Biochemist: The target is an AhpD-like protein from the fungal family Nectriaceae, and the binder is a nanobody.

Target sequence: MSQDQEHSEAFKKGLAVRGEVLGEKYVTKALEKCQDEYWRPAQELITEYAWGTVWTRPGLDRKQRSLLNLAFLTALKSWTELGLHTKGALRNGLTQIEIREAILQSIIYCGAPAGMEAMRVTEKAIEEYKAEASEETSRTETS

Starting nanobody: DVQLQASGGGSVQAGGSLRLSCVASQNISSYVFQGWYRQVPGSQRERVALIVYDYTYYAGSVEGRFTISRDNAKNSIYLQMNNLKPEDSAVYYCRASNDDAYWGQGTQVTVSS

Structure prediction before any mutation:
Amino acid sequence: MSQDQEHSEAFKKGLAVRGEVLGEKYVTKALEKCQDEYWRPAQELITEYAWGTVWTRPGLDRKQRSLLNLAFLTALKSWTELGLHTKGALRNGLTQIEIREAILQSIIYCGAPAGMEAMRVTEKAIEEYKAEASEETSRTETS
Amino acid sequence: DVQLQASGGGSVQAGGSLRLSCVASQNISSYVFQGWYRQVPGSQRERVALIVYDYTYYAGSVEGRFTISRDNAKNSIYLQMNNLKPEDSAVYYCRASNDDAYWGQGTQVTVSS
């Protein structure tokens, strides 16, 4: 199967960038969904256009792009994606404090109920990220 | 489940070159991601170079100076490091990953001015 020959350079670059921001384990699962006829077009579209085309543009760095996404996802009440991108923000070098401040800003401009739920979602994602980082470090040191 | 053995580190003066090798115990190309990371004491490991299928990706600080390659017949990946600078000094680790990540042991690279 020549998967890499069927995909554009933007798609392949998108895989690399998506993995760097959201984690290689997450991207591996997204690629598994690309084997599914129903999921393939959506996963390919997101990987190529969001990750390979927009996220790779100059003008904003990855920390800045992560901050924007936290605000967008809070406003849209897209809680699953907010959790995922909170972990991505941490991987991009945003601090827990910087994430809190973005959500506080969103309370004012997106409304308190959405912002308070975003606080809960991001808190959980931060806790999960810390646990995952500890697990990865332990596996590396014991192998 | 793969075991990775990294080698090729050493000492070199600024401007010099080194080639790192990483031999896998089984087909390394069966993993979605293969690459090289580096770490200086007190810092987190940083990605230096990556292969995803046939696409290669580099950290900005090494682009144009480092080249990652893969030889599937030898179950190996390589990092050719040219025009080395003192800030490239680090322990270099190879990695392969799908759902889980597997690391080689580190190989020290020291670049003296």

Where do they meet?

Structural biologist: Mainly along a helical stretch near the target's N-terminus, where Leu15, Ala16, Val27 and Leu31 lie among charged residues such as Lys12, Glu20, Glu24 and Glu32. All three of the nanobody's CDR loops reach the target, as does some framework. Numbering runs sequentially along each chain, not by an antibody scheme. These structures and binding outcomes are computer predictions, not measurements.

Biochemist: Each step alters the parent, the best nanobody so far. What happens with D99R and D100A in CDR3?

Structural biologist: The pair ranks lower, so the starting design stays. In the parent, Asp99 sits near the target's like-charged Glu32, and Asp100 forms a salt bridge with the target's Arg139. Arginine might suit Glu32, but alanine cannot keep that bridge. The variant has no reliable placement, so the bridge is only a possible explanation.

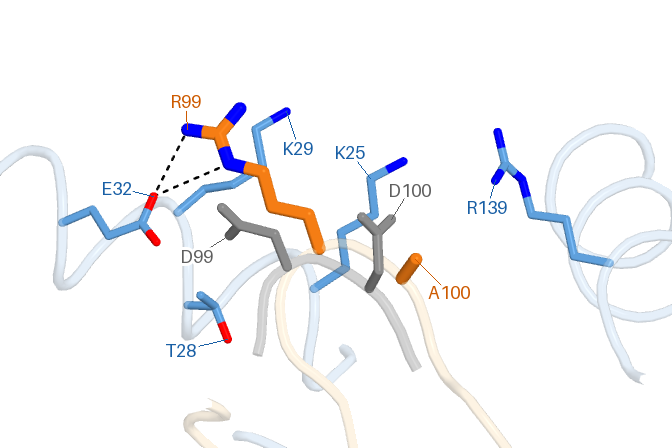
D99R and D100A near target Glu32 and Arg139, with old side chains gray, new ones orange and target residues blue. Dashes in these pictures mark polar contacts in a single prediction; the discussion ignores those that don't recur across predictions.

Biochemist: What about Y53L in CDR2 with D99E?

Structural biologist: The calculation favors them, and this becomes the parent. Leu53 keeps the tyrosine's nonpolar contact with target Leu15 while giving up a hydrogen bond to target Gln3. The longer Glu99 reaches target Lys25, though it remains near Glu32. Some contacts disappear elsewhere, including binder Asp54's salt bridge to target Lys12, so the gain has no simple explanation.

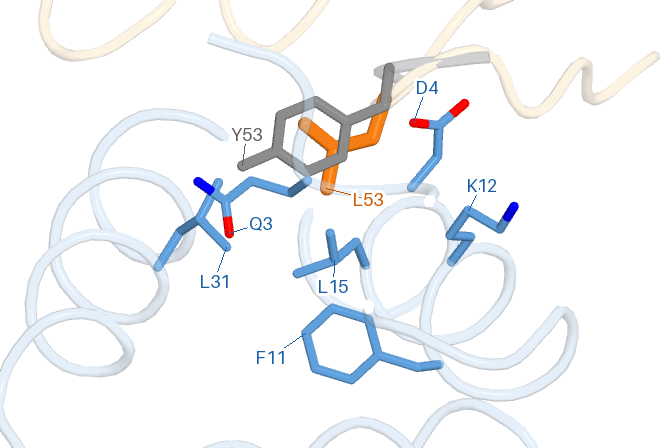
Y53L beside target Gln3, Asp4 and Leu15.

Biochemist: How do V52Q in CDR2 and S97L in CDR3 fare?

Structural biologist: They rank far lower, with no dependable pose. The parent's Val52 rests against target Leu15 and Ala16, and its Ser97 hydrogen-bonds to target Glu24. Plausibly both replacements are mismatched, putting a polar amide on a nonpolar patch and a hydrocarbon beside a carboxylate.

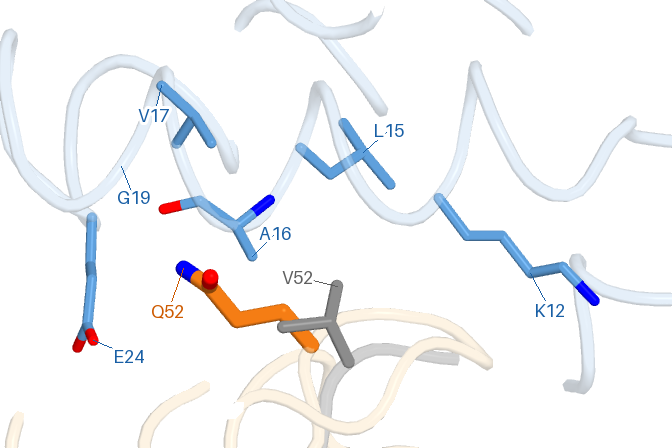
V52Q laid onto the parent's pose, near target Leu15 and Ala16.

Biochemist: And Y55W in CDR2 together with S97N?

Structural biologist: Strongly disfavored. The parent's Tyr55 lies against target Glu9, Lys12 and Lys13, where tryptophan may be too bulky. Asparagine can donate hydrogen bonds, but perhaps not with the geometry serine offers target Glu24. The variant's position is too uncertain to tell.

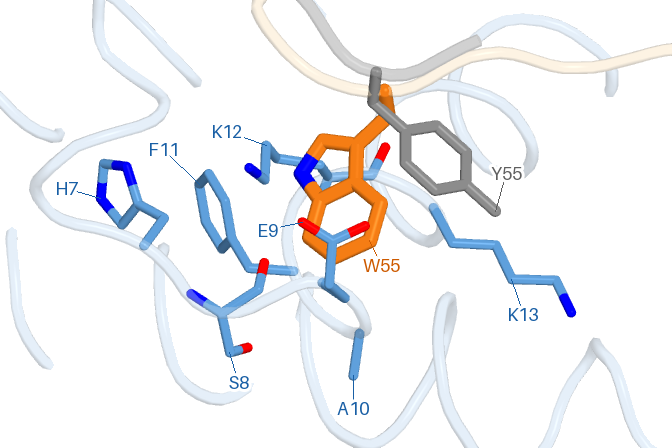
Y55W overlaid on the parent's pose, by target Glu9, Lys12 and Lys13.

Biochemist: Suppose CDR2 takes two isoleucines, V52I and Y57I.

Structural biologist: That design ranks lower. Ile52 retains the contacts with target Leu15 and Ala16. Ile57 touches target Lys12 and Ala16, but lacks the tyrosine's hydrogen bond to Arg62. Although binder Tyr55 gains contacts, binder Val32, Arg47 and Leu50 all lose packing, which suggests that the new shapes disturb the wider fit.

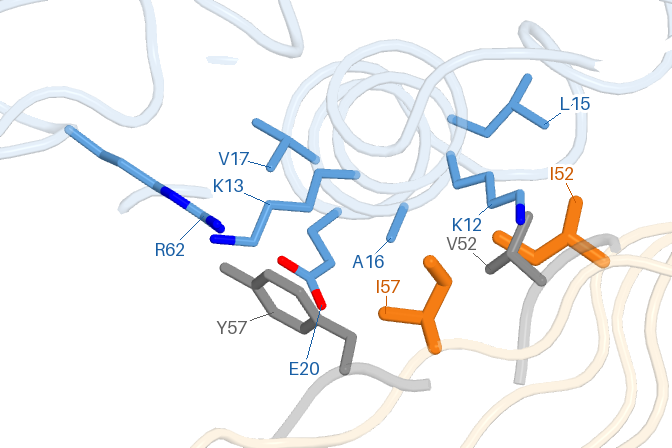
V52I and Y57I among target Lys12, Leu15, Ala16 and Arg62.

Biochemist: What comes of V32I in CDR1 with Y55H?

Structural biologist: A much lower ranking. Ile32 adds target Thr28 to the valine's contact with Leu31. His55 hydrogen-bonds to target Glu9 and stays on Lys12, but no longer covers Lys13. A smaller, more polar ring may suit the lysines' hydrocarbon stems less well, though neither substitution is tested alone.

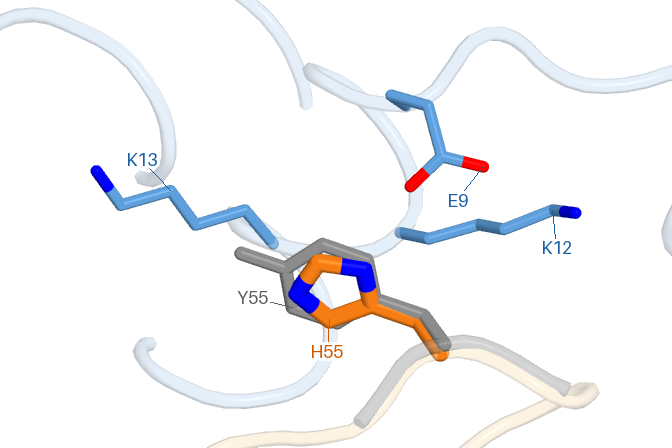
Y55H with target Glu9, Lys12 and Lys13.

Biochemist: What comes of V32L with Y102W in CDR3?

Structural biologist: A higher ranking, and both are carried forward. Leu32 touches target Thr28 as well as Leu31, extending the valine's packing. Binder position 102 has no consistent target contact as either tyrosine or tryptophan. The leucine offers the more visible explanation, but an indirect effect of Trp102 remains possible.

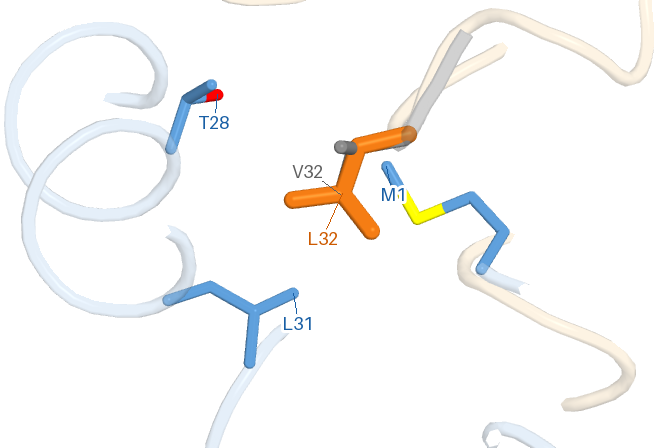
V32L next to target Thr28 and Leu31.

Biochemist: How does the calculation treat Y55P with R95Y in CDR3?

Structural biologist: It heavily disfavors them and cannot place the variant with confidence. The parent's Arg95 forms salt bridges with target Glu24 and Glu136, which neutral tyrosine cannot replace. Proline removes the aromatic ring from target Lys12 and Lys13 and constrains the loop's backbone. Either change could be costly.

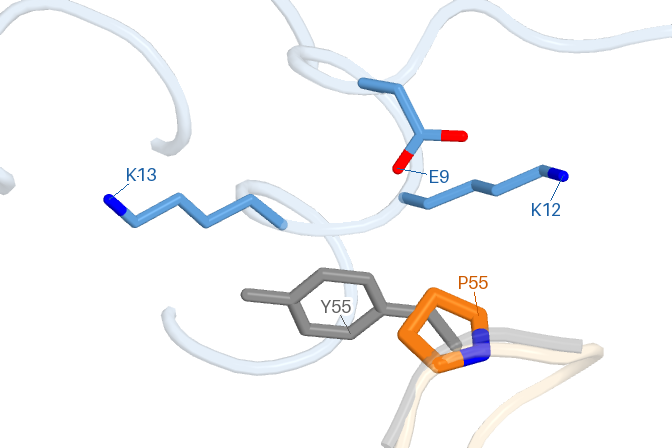
Y55P near target Glu9, Lys12 and Lys13.

Biochemist: With those lysines nearby, what about Y55E and Y57D?

Structural biologist: They rank far below the parent. Asp57 does form a salt bridge with target Lys13, but it also approaches target Glu20, while Glu55 sits near target Glu9. Both aromatic rings are gone, and binder Arg47 loses its bridge to target Glu24. Repulsion and reduced packing probably outweigh the new charge pair.

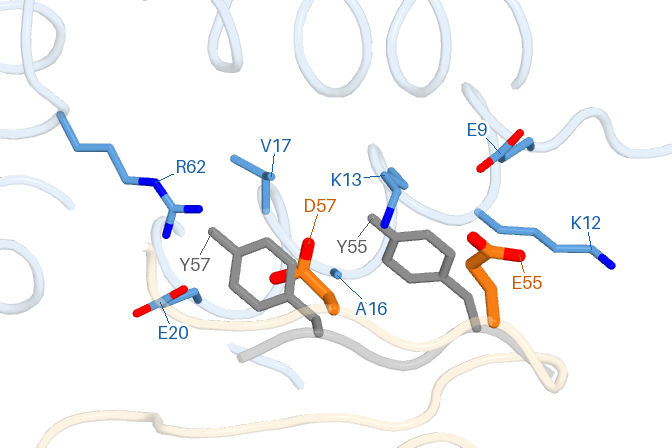
Y55E and Y57D amid target Glu9, Lys12, Lys13 and Glu20.

Biochemist: And two phenylalanines, L32F and L53F?

Structural biologist: This step is disfavored. Phe32 meets target Thr28 and Leu31, just as leucine does. Phe53 spreads beyond target Asp4 and Leu15, the leucine's partners in this parent, to Gln3, Lys12 and Leu31. The contacts don't explain the drop, and touching more residues evidently need not mean a better fit.

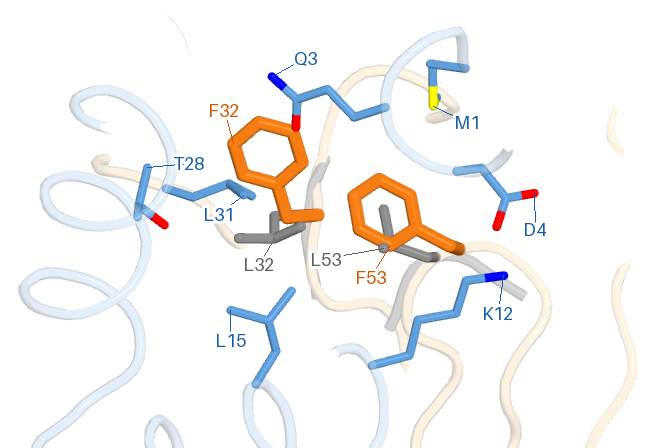
L32F and L53F beside target Asp4, Leu15, Thr28 and Leu31.

Biochemist: Where does F33N in CDR1 with S97Y land?

Structural biologist: Far lower, without a trustworthy pose. The parent's Phe33 lies against target Glu24 and Val27, while its Ser97 hydrogen-bonds to that same glutamate. Asparagine offers much less packing surface, and tyrosine carries its hydroxyl much farther out than serine, so both may spoil the fit around Glu24.

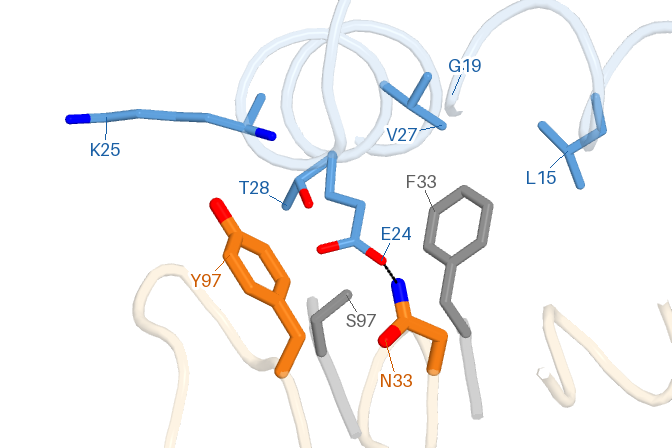
F33N and S97Y around target Glu24 and Val27.

Biochemist: What do L53T and, in CDR3, N98Y do?

Structural biologist: They are strongly disfavored. Tyr98 preserves the backbone hydrogen bond to target Thr28 and adds packing against Thr28 and Glu32. Thr53, however, only grazes target Lys12 and Leu15. Losing the leucine's hydrophobic reach is a likely cost, although the tyrosine could contribute.

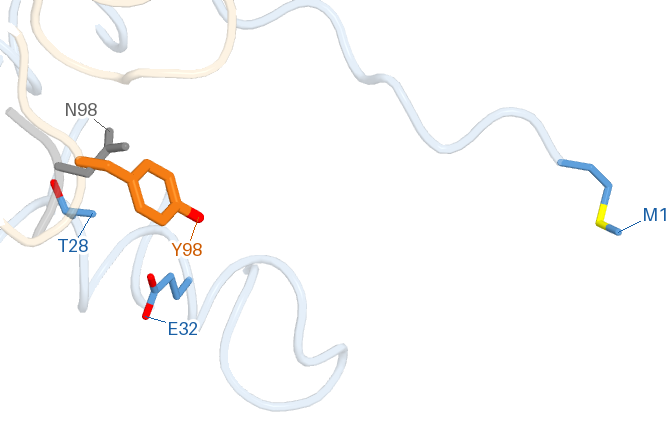
N98Y alongside target Thr28 and Glu32.

Biochemist: How about L53F paired with Y55F?

Structural biologist: The ranking is essentially unchanged, and the parent stays. Phe55 covers target Lys12 and Lys13 as tyrosine does, suggesting that the ring matters more than its hydroxyl. Phe53 adds target Lys12 and Leu31 to the leucine's contacts, while binder Asp54 comes near the target's like-charged Asp4. This hints that L32F is the liability in the earlier phenylalanine pair, unless Y55F compensates here.

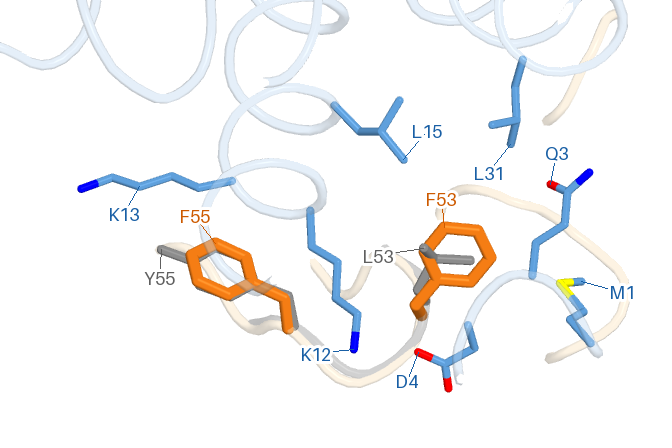
L53F and Y55F with target Asp4, Lys12, Lys13 and Leu15.

Biochemist: What is the result for F33L and E99Q?

Structural biologist: That variant ranks much lower, and its placement is unresolved. Glutamine would remove the like charge near target Glu32 and might still lie against Lys29, as the parent's Glu99 does. I therefore suspect the loss of the flat Phe33 ring over target Glu24 and Val27, but the two effects cannot be separated.

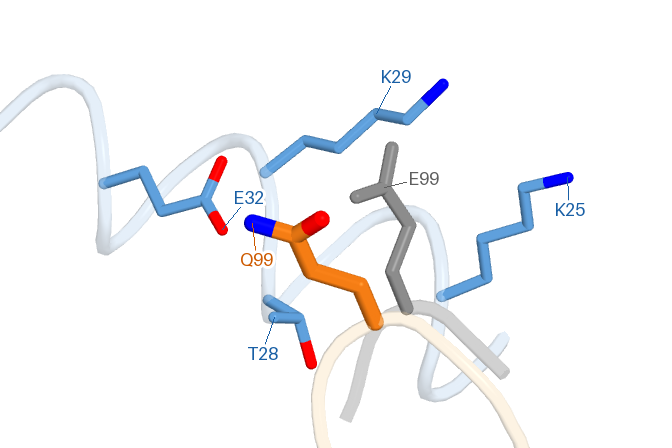
E99Q superimposed on the parent's pose, near target Lys29 and Glu32.

Biochemist: And Y57D combined with N98G?

Structural biologist: Favored by the calculation, so both enter the parent. Gly98 keeps the hydrogen bond to target Thr28, which needs only backbone. Asp57 gives up the tyrosine's packing and its bond to target Arg62, and sits near target Glu20. Binder Tyr55 gains target Ala16, but other contacts go, including binder Arg95's bridge to target Glu136. These contacts don't account for the improvement, though glycine may let CDR3 settle more comfortably. Since Asp57 is tolerated here, its earlier poor showing probably involves its partner, Y55E.

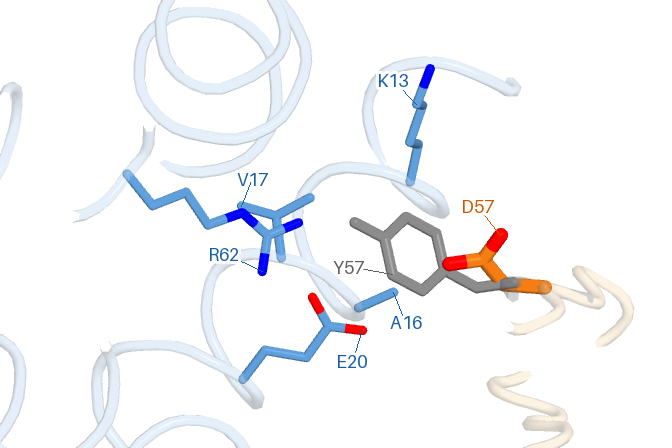
Y57D near target Lys13, Ala16, Glu20 and Arg62.

Biochemist: What follows from L50R and V52M in CDR2?

Structural biologist: They rank far lower. Arg50 trades the leucine's contact with target Ala16 for salt bridges to Glu20 and Glu24, and Met52 stays on target Leu15 and Ala16. But the nanobody shifts, and its Asp54 loses both packing and a salt bridge with target Lys12. The longer side chains may not fit where the parent sits.

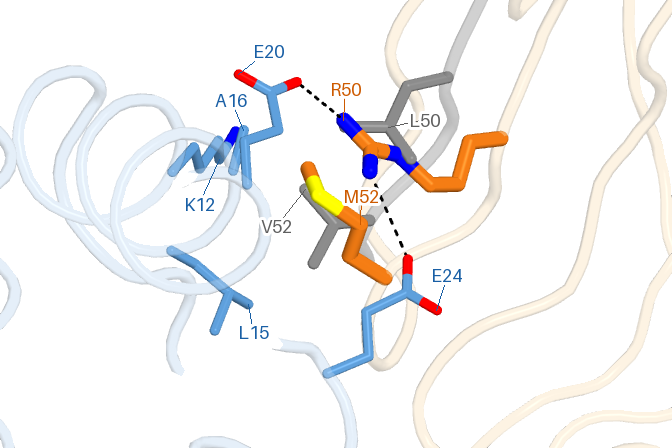
L50R and V52M by target Leu15, Ala16, Glu20 and Glu24.

Biochemist: Which design comes out best overall?

Structural biologist: The one carrying V32L, Y53L, Y57D, N98G, D99E and Y102W. It ranks far above the start, and its interface is predicted with confidence.

Its sequence: DVQLQASGGGSVQAGGSLRLSCVASQNISSYLFQGWYRQVPGSQRERVALIVLDYTDYAGSVEGRFTISRDNAKNSIYLQMNNLKPEDSAVYYCRASGEDAWWGQGTQVTVSS

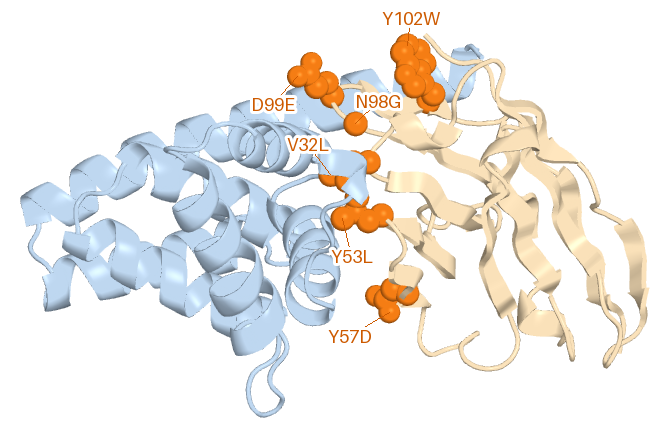
The whole final complex, with the target pale blue, the binder pale orange and side chains that differ from the start as orange spheres.

Biochemist: So what does this target want from a binder?

Structural biologist: The predictions favor moderately sized hydrophobic side chains on its nonpolar patches: binder Leu50, Val52 and Leu53 over target Leu15 and Ala16, and binder Leu32 on target Leu31. Binder position 55 suits tyrosine, or apparently phenylalanine, across target Lys12 and Lys13, with binder Asp54 pairing with Lys12. Around target Glu24, the preferred binder arrangement is an aromatic Phe33, a positive Arg95 and a small, hydrogen-bonding Ser97. Binder position 98 holds target Thr28 through its backbone, so glycine suffices.

The predictions disfavor designs that enlarge binder positions 50, 52 or 97, shorten 53 to threonine, or replace Phe33 or Arg95. New salt bridges do not rescue designs that lose established contacts. Because the substitutions all come in pairs, each single-position preference remains an inference.